Q: What are we starting from, and how does it sit? The target is a helix-turn-helix domain from Pasteurellaceae, and the binder is a nanobody.

Target: MRISDRLKQILGVKGMSIKEFSELTGISYRSAMNYLNERRYPNVEGLVKIHKALGIGITWLLTGKGVMFQSTM

Starting nanobody: EVQLVESGGGLVQPGGSLRLSCAASGSISSFLLTAWYRQAPGKGRELVAGIFRNGIALYADSVKGRFTISRDNAKNTLYLQMNSLRPEDTAVYYCAFSNSPYNFETSADYWGQGTLVTVSS

Modelled complex:
């Protein structure tokens, strides 16, 4: 699966829309749409925002390996 | 507990279409993910398409644009519309339901028995 598919999994698991994802993470709606449609990969800043807002494992998001949700501690 | 029964498999020529159905004995809207998997001979089982409770759908790259997952919550039925079928789509197709947020690509909580789809000229 691609990074965009794992982002869709996050939205599905959390029951959130793209707009809610954008608001919670602080990633612009346009950037979020670009990530989900494979037009751009998240940069380091975007990855940090996703991790901090949702507790998402960065290794899992990038590779599919590891756990989807990590403790923020 | 839920019981899942697939139907709609069969033999079809390349370029053809099939519609798979998965009848559930209980409410499908209570599950986080309802999905179709397939297993070709000599290969591991793979996720084909899934639809989350909130309506977000995802697809394997090999089927994007050709397959459409859908559900009818009132009938407790999950569907897979398969268009433009190719010989590499030949597999046993399983419907599966999950409440766990982990390991969707290869595992689920409840499985059907499978329905065979053969695409051959």
């Amino acid at each position: 699966m691609r990074i965009s598919d794992r982002l869709k999994q996050i939205l599905g698991v959390k029951g959130m829309s793209i707009k809610e994802f954008s608001e919670l993470t602080g990633i612009s709606y346009r950037s979020a749409m670009n990530y989900l449609n494979e037009r751009r990969y998240p940069n380091v800043e975007g990855l940090v925002k996703i991790h901090k807002a949702l507790g998402i494992g960065i290794t899992w998001l990038l590779t599919g390996k590891g756990v989807m949700f990590q403790s923020t501690m | 507990e839920v019981q899942l029964v697939e139907s709609g498999g069969g033999l079809v020529q390349p370029g053809g279409s099939l519609r798979l159905s998965c009848a559930a004995s209980g409410s499908i809207s209570s599950f986080l993910l309802t999905a179709w998997y397939r297993q070709a001979p000599g290969k591991g089982r793979e996720l084909v398409a899934g639809i989350f409770r909130n309506g977000i759908a995802l697809y394997a790259d090999s089927v994007k644009g050709r397959f459409t997952i859908s559900r009818d919550n009132a009938k407790n039925t999950l569907y897979l519309q398969m268009n433009s079928l190719r010989p590499e789509d030949t597999a046993v197709y399983y419907c599966a339901f999950s409440n766990s947020p982990y390991n969707f690509e290869t595992s689920a909580d409840y499985w059907g028995q499978g329905t065979l789809v053969t695409v051959s000229s």

A: All structures and effects described here come from a prediction model, and real binding may differ. Numbering runs sequentially along each chain, without an antibody scheme.

The nanobody lies against the target's first helix. From CDR2, Phe52 covers target Gln9, Gly12 and Val13, Asn54 hydrogen-bonds to the backbone of target Leu11, Ile56 meets target Lys8 and Leu11, and Leu58 touches target Met1. Leu32 of CDR1 and Pro101 of CDR3 also rest on target Val13, while CDR3's Tyr102, Phe104 and Glu105 reach target Phe69, Gln9 and Met1, respectively. Framework residues Asp61 and Lys64 form salt bridges with target Arg2 and Asp5, though each also lies near a like charge.

Q: The first trial puts isoleucine in place of the nanobody's Pro101 and phenylalanine in place of Glu105. What happens?

A: Predicted binding is far weaker, so the starting design remains the incumbent, the best so far. Pro101 touches target Val13 and Glu105 touches target Met1, but the variant has no reliable placement. Losing either proline's rigidity or glutamate's charge could be responsible.

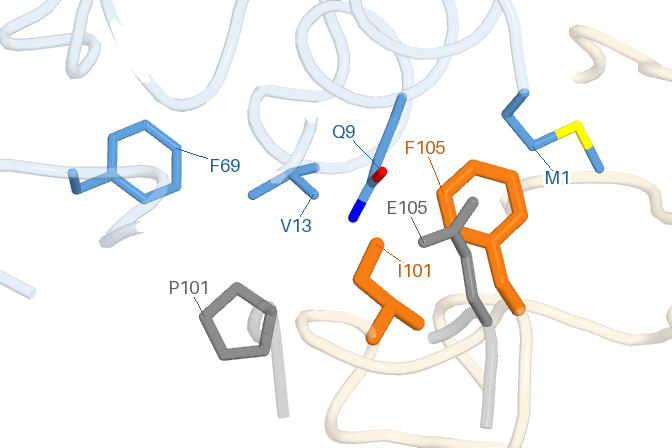
Isoleucine in place of Pro101 and phenylalanine in place of Glu105 near target Met1, Gln9, Val13 and Phe69, with old side chains gray, new ones orange and target residues blue. The close-ups each come from a single predicted structure, whose polar contacts are dashed; the discussion ignores those that don't recur across predictions.

Q: What about methionine in place of Asn54?

A: It ranks lower and is dropped. Methionine keeps asparagine's contact with target Gly15 and adds Gly12, but loses the hydrogen bond to the target's Leu11 backbone. The binder's Phe52 also slips off target Val13. A polar anchor seems more useful here than hydrophobic packing.

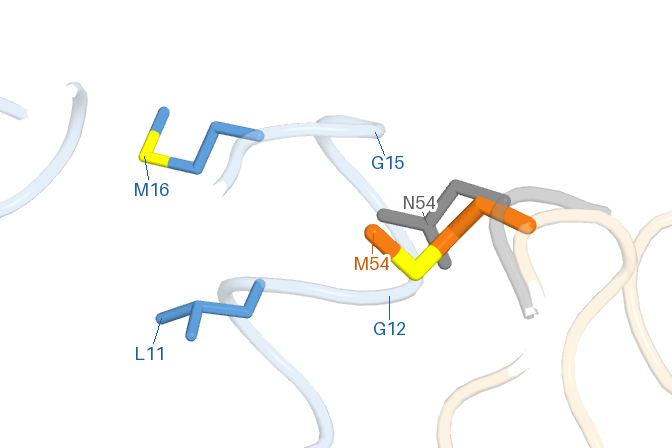
Methionine in place of Asn54, with target Leu11, Gly12, Gly15 and Met16.

Q: And tyrosine in place of Leu32, with valine in place of Ile56?

A: The pair underperforms badly in silico, with no dependable pose. Tyrosine may crowd target Val13, where leucine fits, or valine may be too short to reach target Lys8 and Leu11 as isoleucine does.

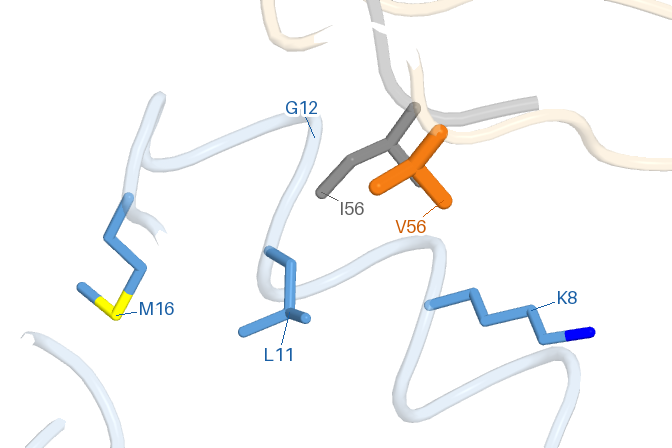
Valine in place of Ile56, with target Lys8, Leu11, Gly12 and Met16.

Q: How does alanine in place of Leu58 fare?

A: It comes out far behind in the prediction. Leucine lies against target Met1, and trimming it to a methyl group is enough to leave the complex unsettled. The position probably needs hydrophobic bulk.

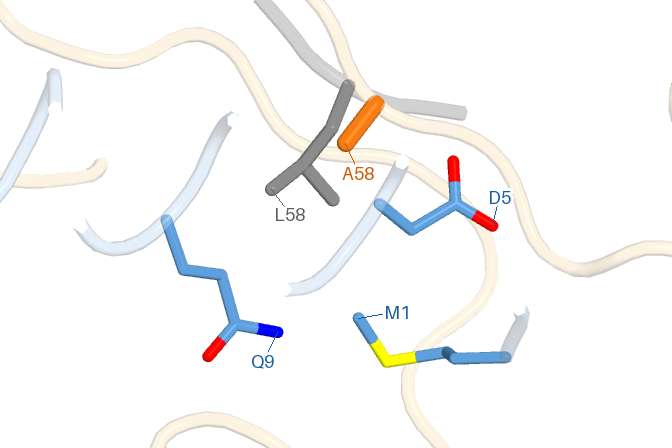
Alanine in place of Leu58, with target Met1, Asp5 and Gln9.

Q: Next is leucine in place of Phe104.

A: Predicted binding is stronger, and this becomes the incumbent. Leucine keeps phenylalanine's contact with target Gln9 and adds Met1, while the binder's Pro101 gains a backbone hydrogen bond to target Gln9. The smaller side chain may let CDR3 settle closer to the helix.

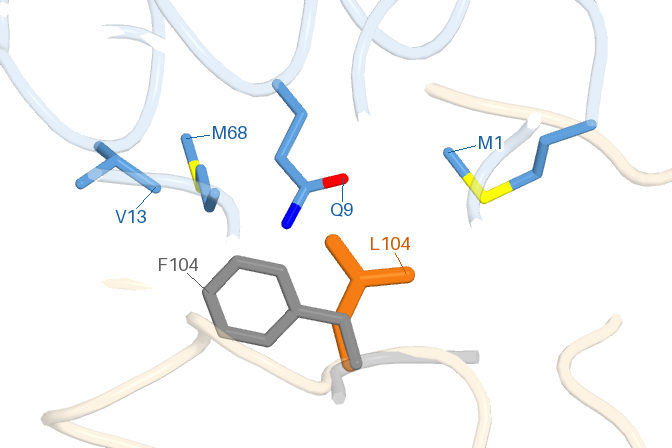
Leucine in place of Phe104, with target Met1, Gln9, Val13 and Met68.

Q: Building on that, what about isoleucine in place of Pro101 and asparagine in place of Tyr102?

A: The variant ranks about level, and the incumbent stays. Isoleucine trades the hydrogen bond to target Gln9 for packing on Val13. Asparagine gives up tyrosine's contacts with target Val13 and Phe69, while binder Asn54 picks up target Gly15. That isoleucine is tolerated here casts suspicion on the Glu105 mutation in the first trial, although the backgrounds differ.

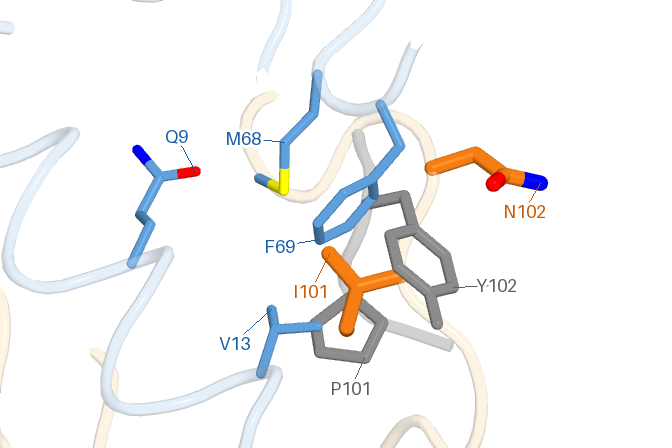
Asparagine in place of Tyr102 and isoleucine in place of Pro101, with target Gln9, Val13, Met68 and Phe69.

Q: Now glutamine in place of Phe52, tyrosine in place of Asn54 and methionine in place of Glu105?

A: This ranks far lower and finds no convincing pose. It removes the ring over target Gln9 and Gly12, the side chain bonded to target Leu11, and the glutamate beside target Met1. Their separate costs cannot be told apart.

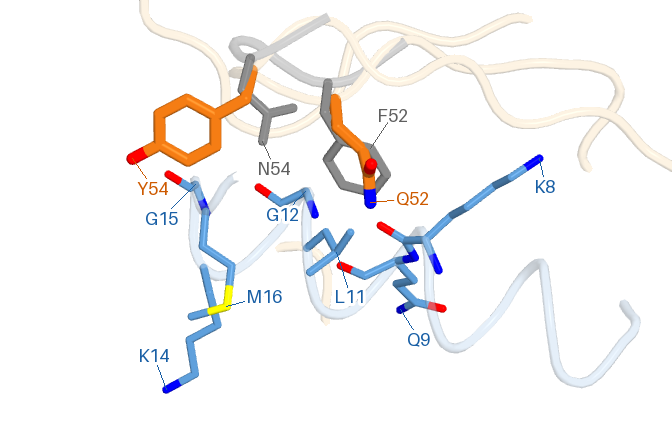
Glutamine in place of Phe52 and tyrosine in place of Asn54, laid onto the earlier design's pose, with target Lys8, Gln9, Leu11, Gly12 and Gly15.

Q: What of isoleucine in place of Leu32 and glutamate in place of Tyr102?

A: Predicted binding is essentially unchanged, so neither is kept. Where leucine rests on target Val13, isoleucine only grazes Gly12 and Val13. Glutamate retains tyrosine's contact with target Phe69 but loses Val13. The ring at binder position 102 looks dispensable.

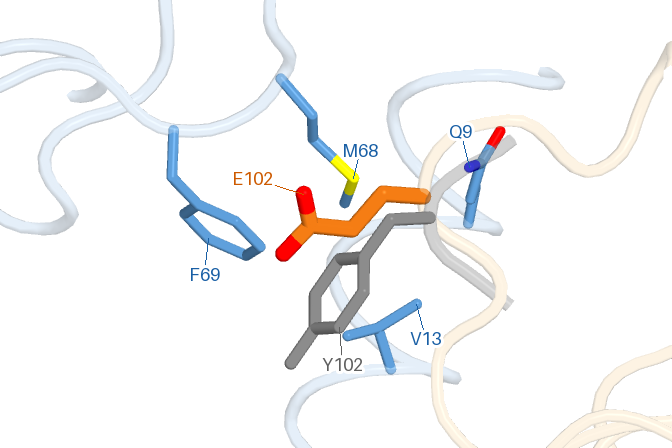
Glutamate in place of Tyr102, with target Gln9, Val13, Met68 and Phe69.

Q: Suppose we put leucine in place of Asn54, tyrosine in place of Leu58 and threonine in place of Leu104.

A: That falls far behind in the prediction, with no trustworthy placement. Leucine's side chain cannot bond to the target's Leu11 backbone. Tyrosine brings a large ring where Leu58 now meets target Asp5 and Lys8, and threonine offers less hydrophobic surface to target Met1 and Gln9. Any of these could contribute.

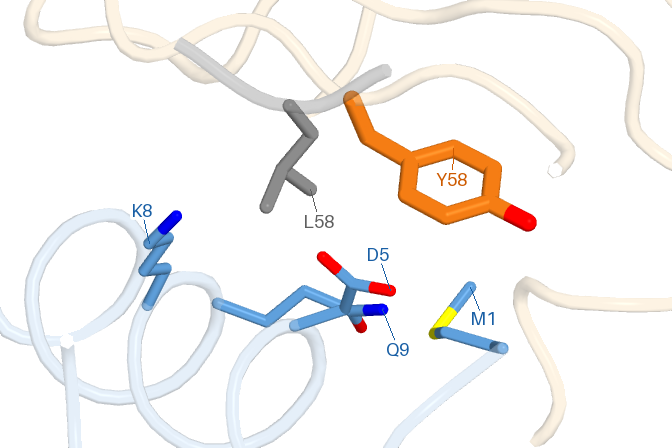
Tyrosine in place of Leu58, with target Met1, Asp5, Lys8 and Gln9.

Q: And methionine in place of Ile56, with tyrosine in place of Leu104?

A: Predicted binding is much weaker, and the pose is uncertain. A flexible chain replaces the branched one against target Lys8 and Leu11, and a ring returns beside target Met1 and Gln9. Since phenylalanine at 104 does give a pose, an aromatic ring as such is unlikely to explain it all.

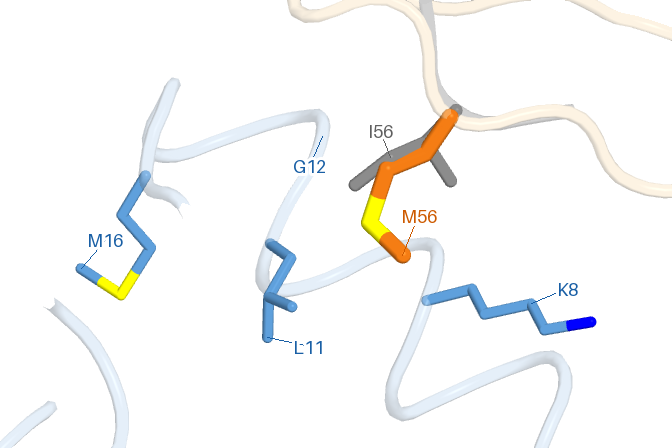
Methionine in place of Ile56, with target Lys8, Leu11, Gly12 and Met16.

Q: What does threonine in place of Tyr102 do alone?

A: It ties with the incumbent in silico and is not adopted. Tyrosine's contacts with target Val13 and Phe69 vanish, and threonine makes no lasting replacement. Binder Asn54 gains target Gly15, while Leu104 loses target Met1. The tyrosine's packing apparently adds little.

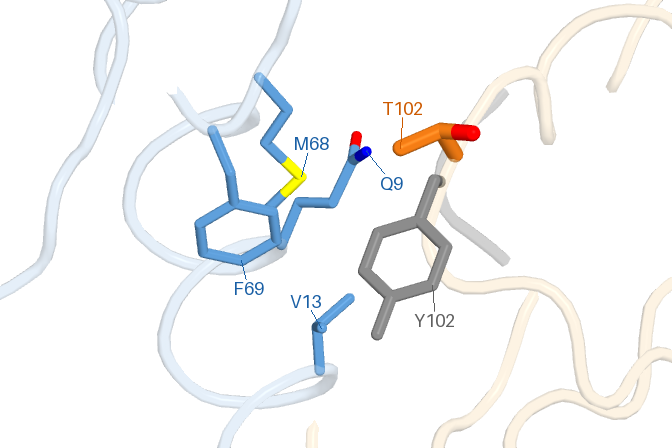
Threonine in place of Tyr102, with target Gln9, Val13, Met68 and Phe69.

Q: How about serine in place of Phe52, aspartate in place of Leu58 and asparagine in place of Pro101?

A: The trio underperforms by a wide margin and has no settled pose. Serine likely leaves target Gln9 and Gly12 uncovered, aspartate brings a like charge toward target Asp5, and asparagine may loosen the loop that bonds to target Gln9. The trial cannot single out a cause.

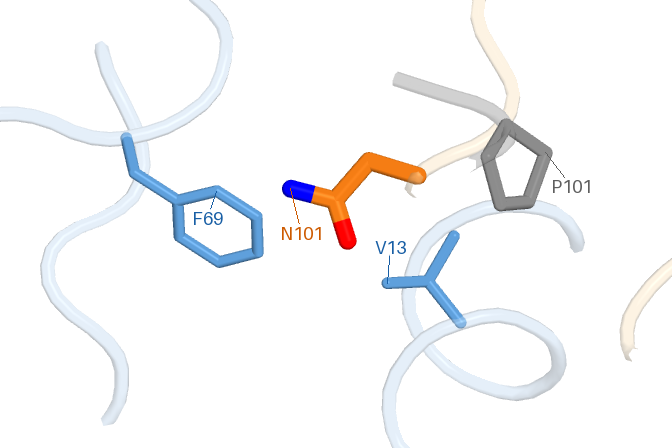
Asparagine in place of Pro101, laid onto the earlier design's pose, with target Val13 and Phe69.

Q: Next come isoleucine in place of Leu32 and phenylalanine in place of Leu33.

A: Together they outperform the incumbent in silico, and both are carried forward. Isoleucine again only brushes target Gly12 and Val13, where leucine packs against Val13, and neither residue at binder position 33 touches the target steadily. The contacts don't explain the gain. Phenylalanine might support the binder's loops, but it is never tested alone.

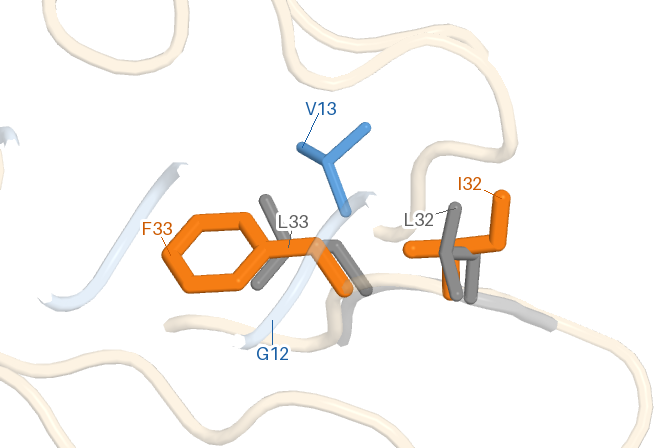
Isoleucine in place of Leu32 and phenylalanine in place of Leu33, with target Gly12 and Val13.

Q: What about methionine in place of Ile56 together with tyrosine in place of Leu58?

A: This ranks far lower, with no reliable pose. The original side chains lie along the target helix, Ile56 on Lys8 and Leu11, and Leu58 on Asp5 and Lys8. Both mutations appear in earlier steep declines, suggesting a demand for close shape matching, though neither is isolated.

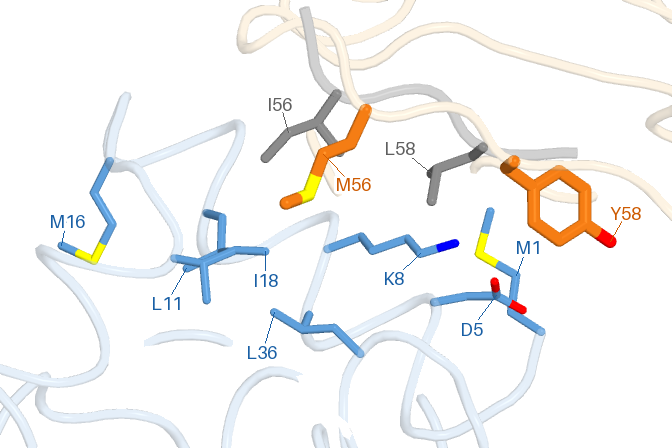
Methionine in place of Ile56 and tyrosine in place of Leu58, with target Met1, Asp5, Lys8 and Leu11.

Q: And threonine in place of Ala57, isoleucine in place of Leu58 and threonine in place of Tyr102?

A: This set comes out ahead in the prediction and becomes the incumbent. Thr57, like alanine, only skims target Lys8. Ile58 keeps target Asp5 and Lys8 and adds Met1 and Gln9. Thr102 exchanges tyrosine's contacts with target Gln9, Val13 and Phe69 for packing on Val67 and a backbone-to-backbone hydrogen bond with Met68.

Elsewhere, binder Ile32 and Phe52 settle onto target Val13 and Leu47 reaches target Met1, while Pro101 and Leu104 lose their links to target Gln9. Isoleucine's broader packing is a plausible contributor, but Thr102, neutral on its own earlier, sits differently here and may share the credit.

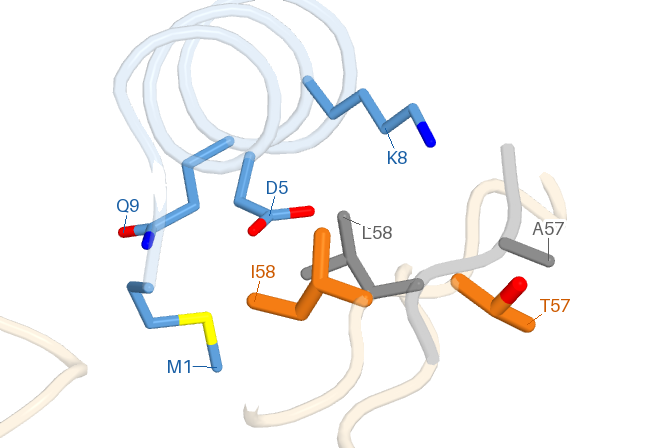
Isoleucine in place of Leu58 and threonine in place of Ala57, with target Met1, Asp5, Lys8 and Gln9.

Q: What follows from isoleucine in place of Phe52, tyrosine in place of Asn103 and asparagine in place of Glu105?

A: Predicted binding is far weaker, and the placement becomes uncertain. In the incumbent, Phe52 covers target Gln9, Gly12 and Val13, and Asn103 hydrogen-bonds to the backbone of target Gly64 and Gly66. Glu105 forms a salt bridge with target Arg6 and a hydrogen bond with Gln9. All are disturbed together, so none takes the blame alone.

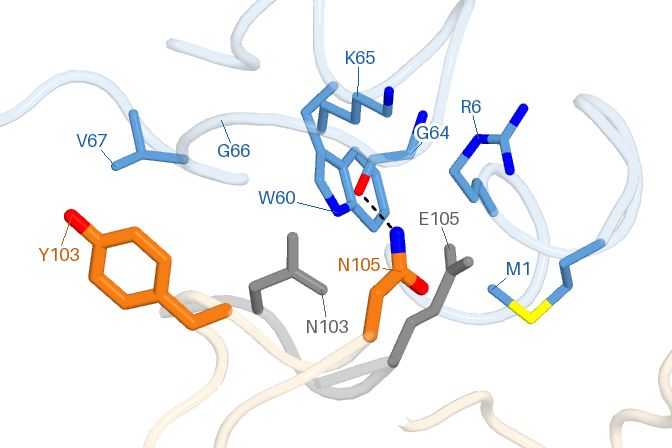
Asparagine in place of Glu105 and tyrosine in place of Asn103, with target Met1, Arg6, Gly64 and Gly66.

Q: Which design is best overall?

A: The one carrying Ile32, Phe33, Thr57, Ile58, Thr102 and Leu104. It ranks far higher than the start, and its modelled interface is confident.

Final nanobody: EVQLVESGGGLVQPGGSLRLSCAASGSISSFIFTAWYRQAPGKGRELVAGIFRNGITIYADSVKGRFTISRDNAKNTLYLQMNSLRPEDTAVYYCAFSNSPTNLETSADYWGQGTLVTVSS

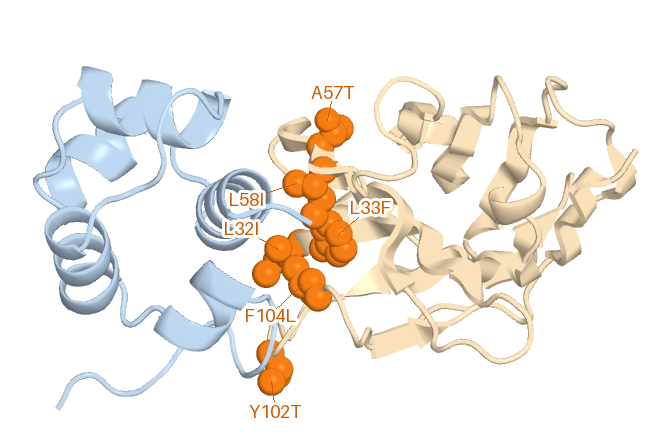
The final complex, with the target pale blue, the binder pale orange and side chains that differ from the start as orange spheres.

Q: So what does this target want from a binder?

A: The predictions favor close hydrophobic packing along its first helix: a branched aliphatic residue at binder position 58, with Phe52 and Ile56 alongside and Ile32 at target Val13. Leucine is preferred to phenylalanine at 104, where it finally rests on target Met68. Position 102 tolerates several polar side chains.

Polar anchors surround that patch. Binder Asn54 and Asn103 bond to the target's backbone, Glu105 pairs with target Arg6, Asp61 with target Arg2, and Lys64 with target Asp5 and Glu38. Of these, only Asn54 is tested alone.

The clearest things to avoid are shrinking binder position 58 to alanine and giving up Asn54's hydrogen bond. Every variant replacing the binder's Phe52, Ile56 or Glu105 also ranks far lower, though always alongside other mutations, so the predictions favor keeping them.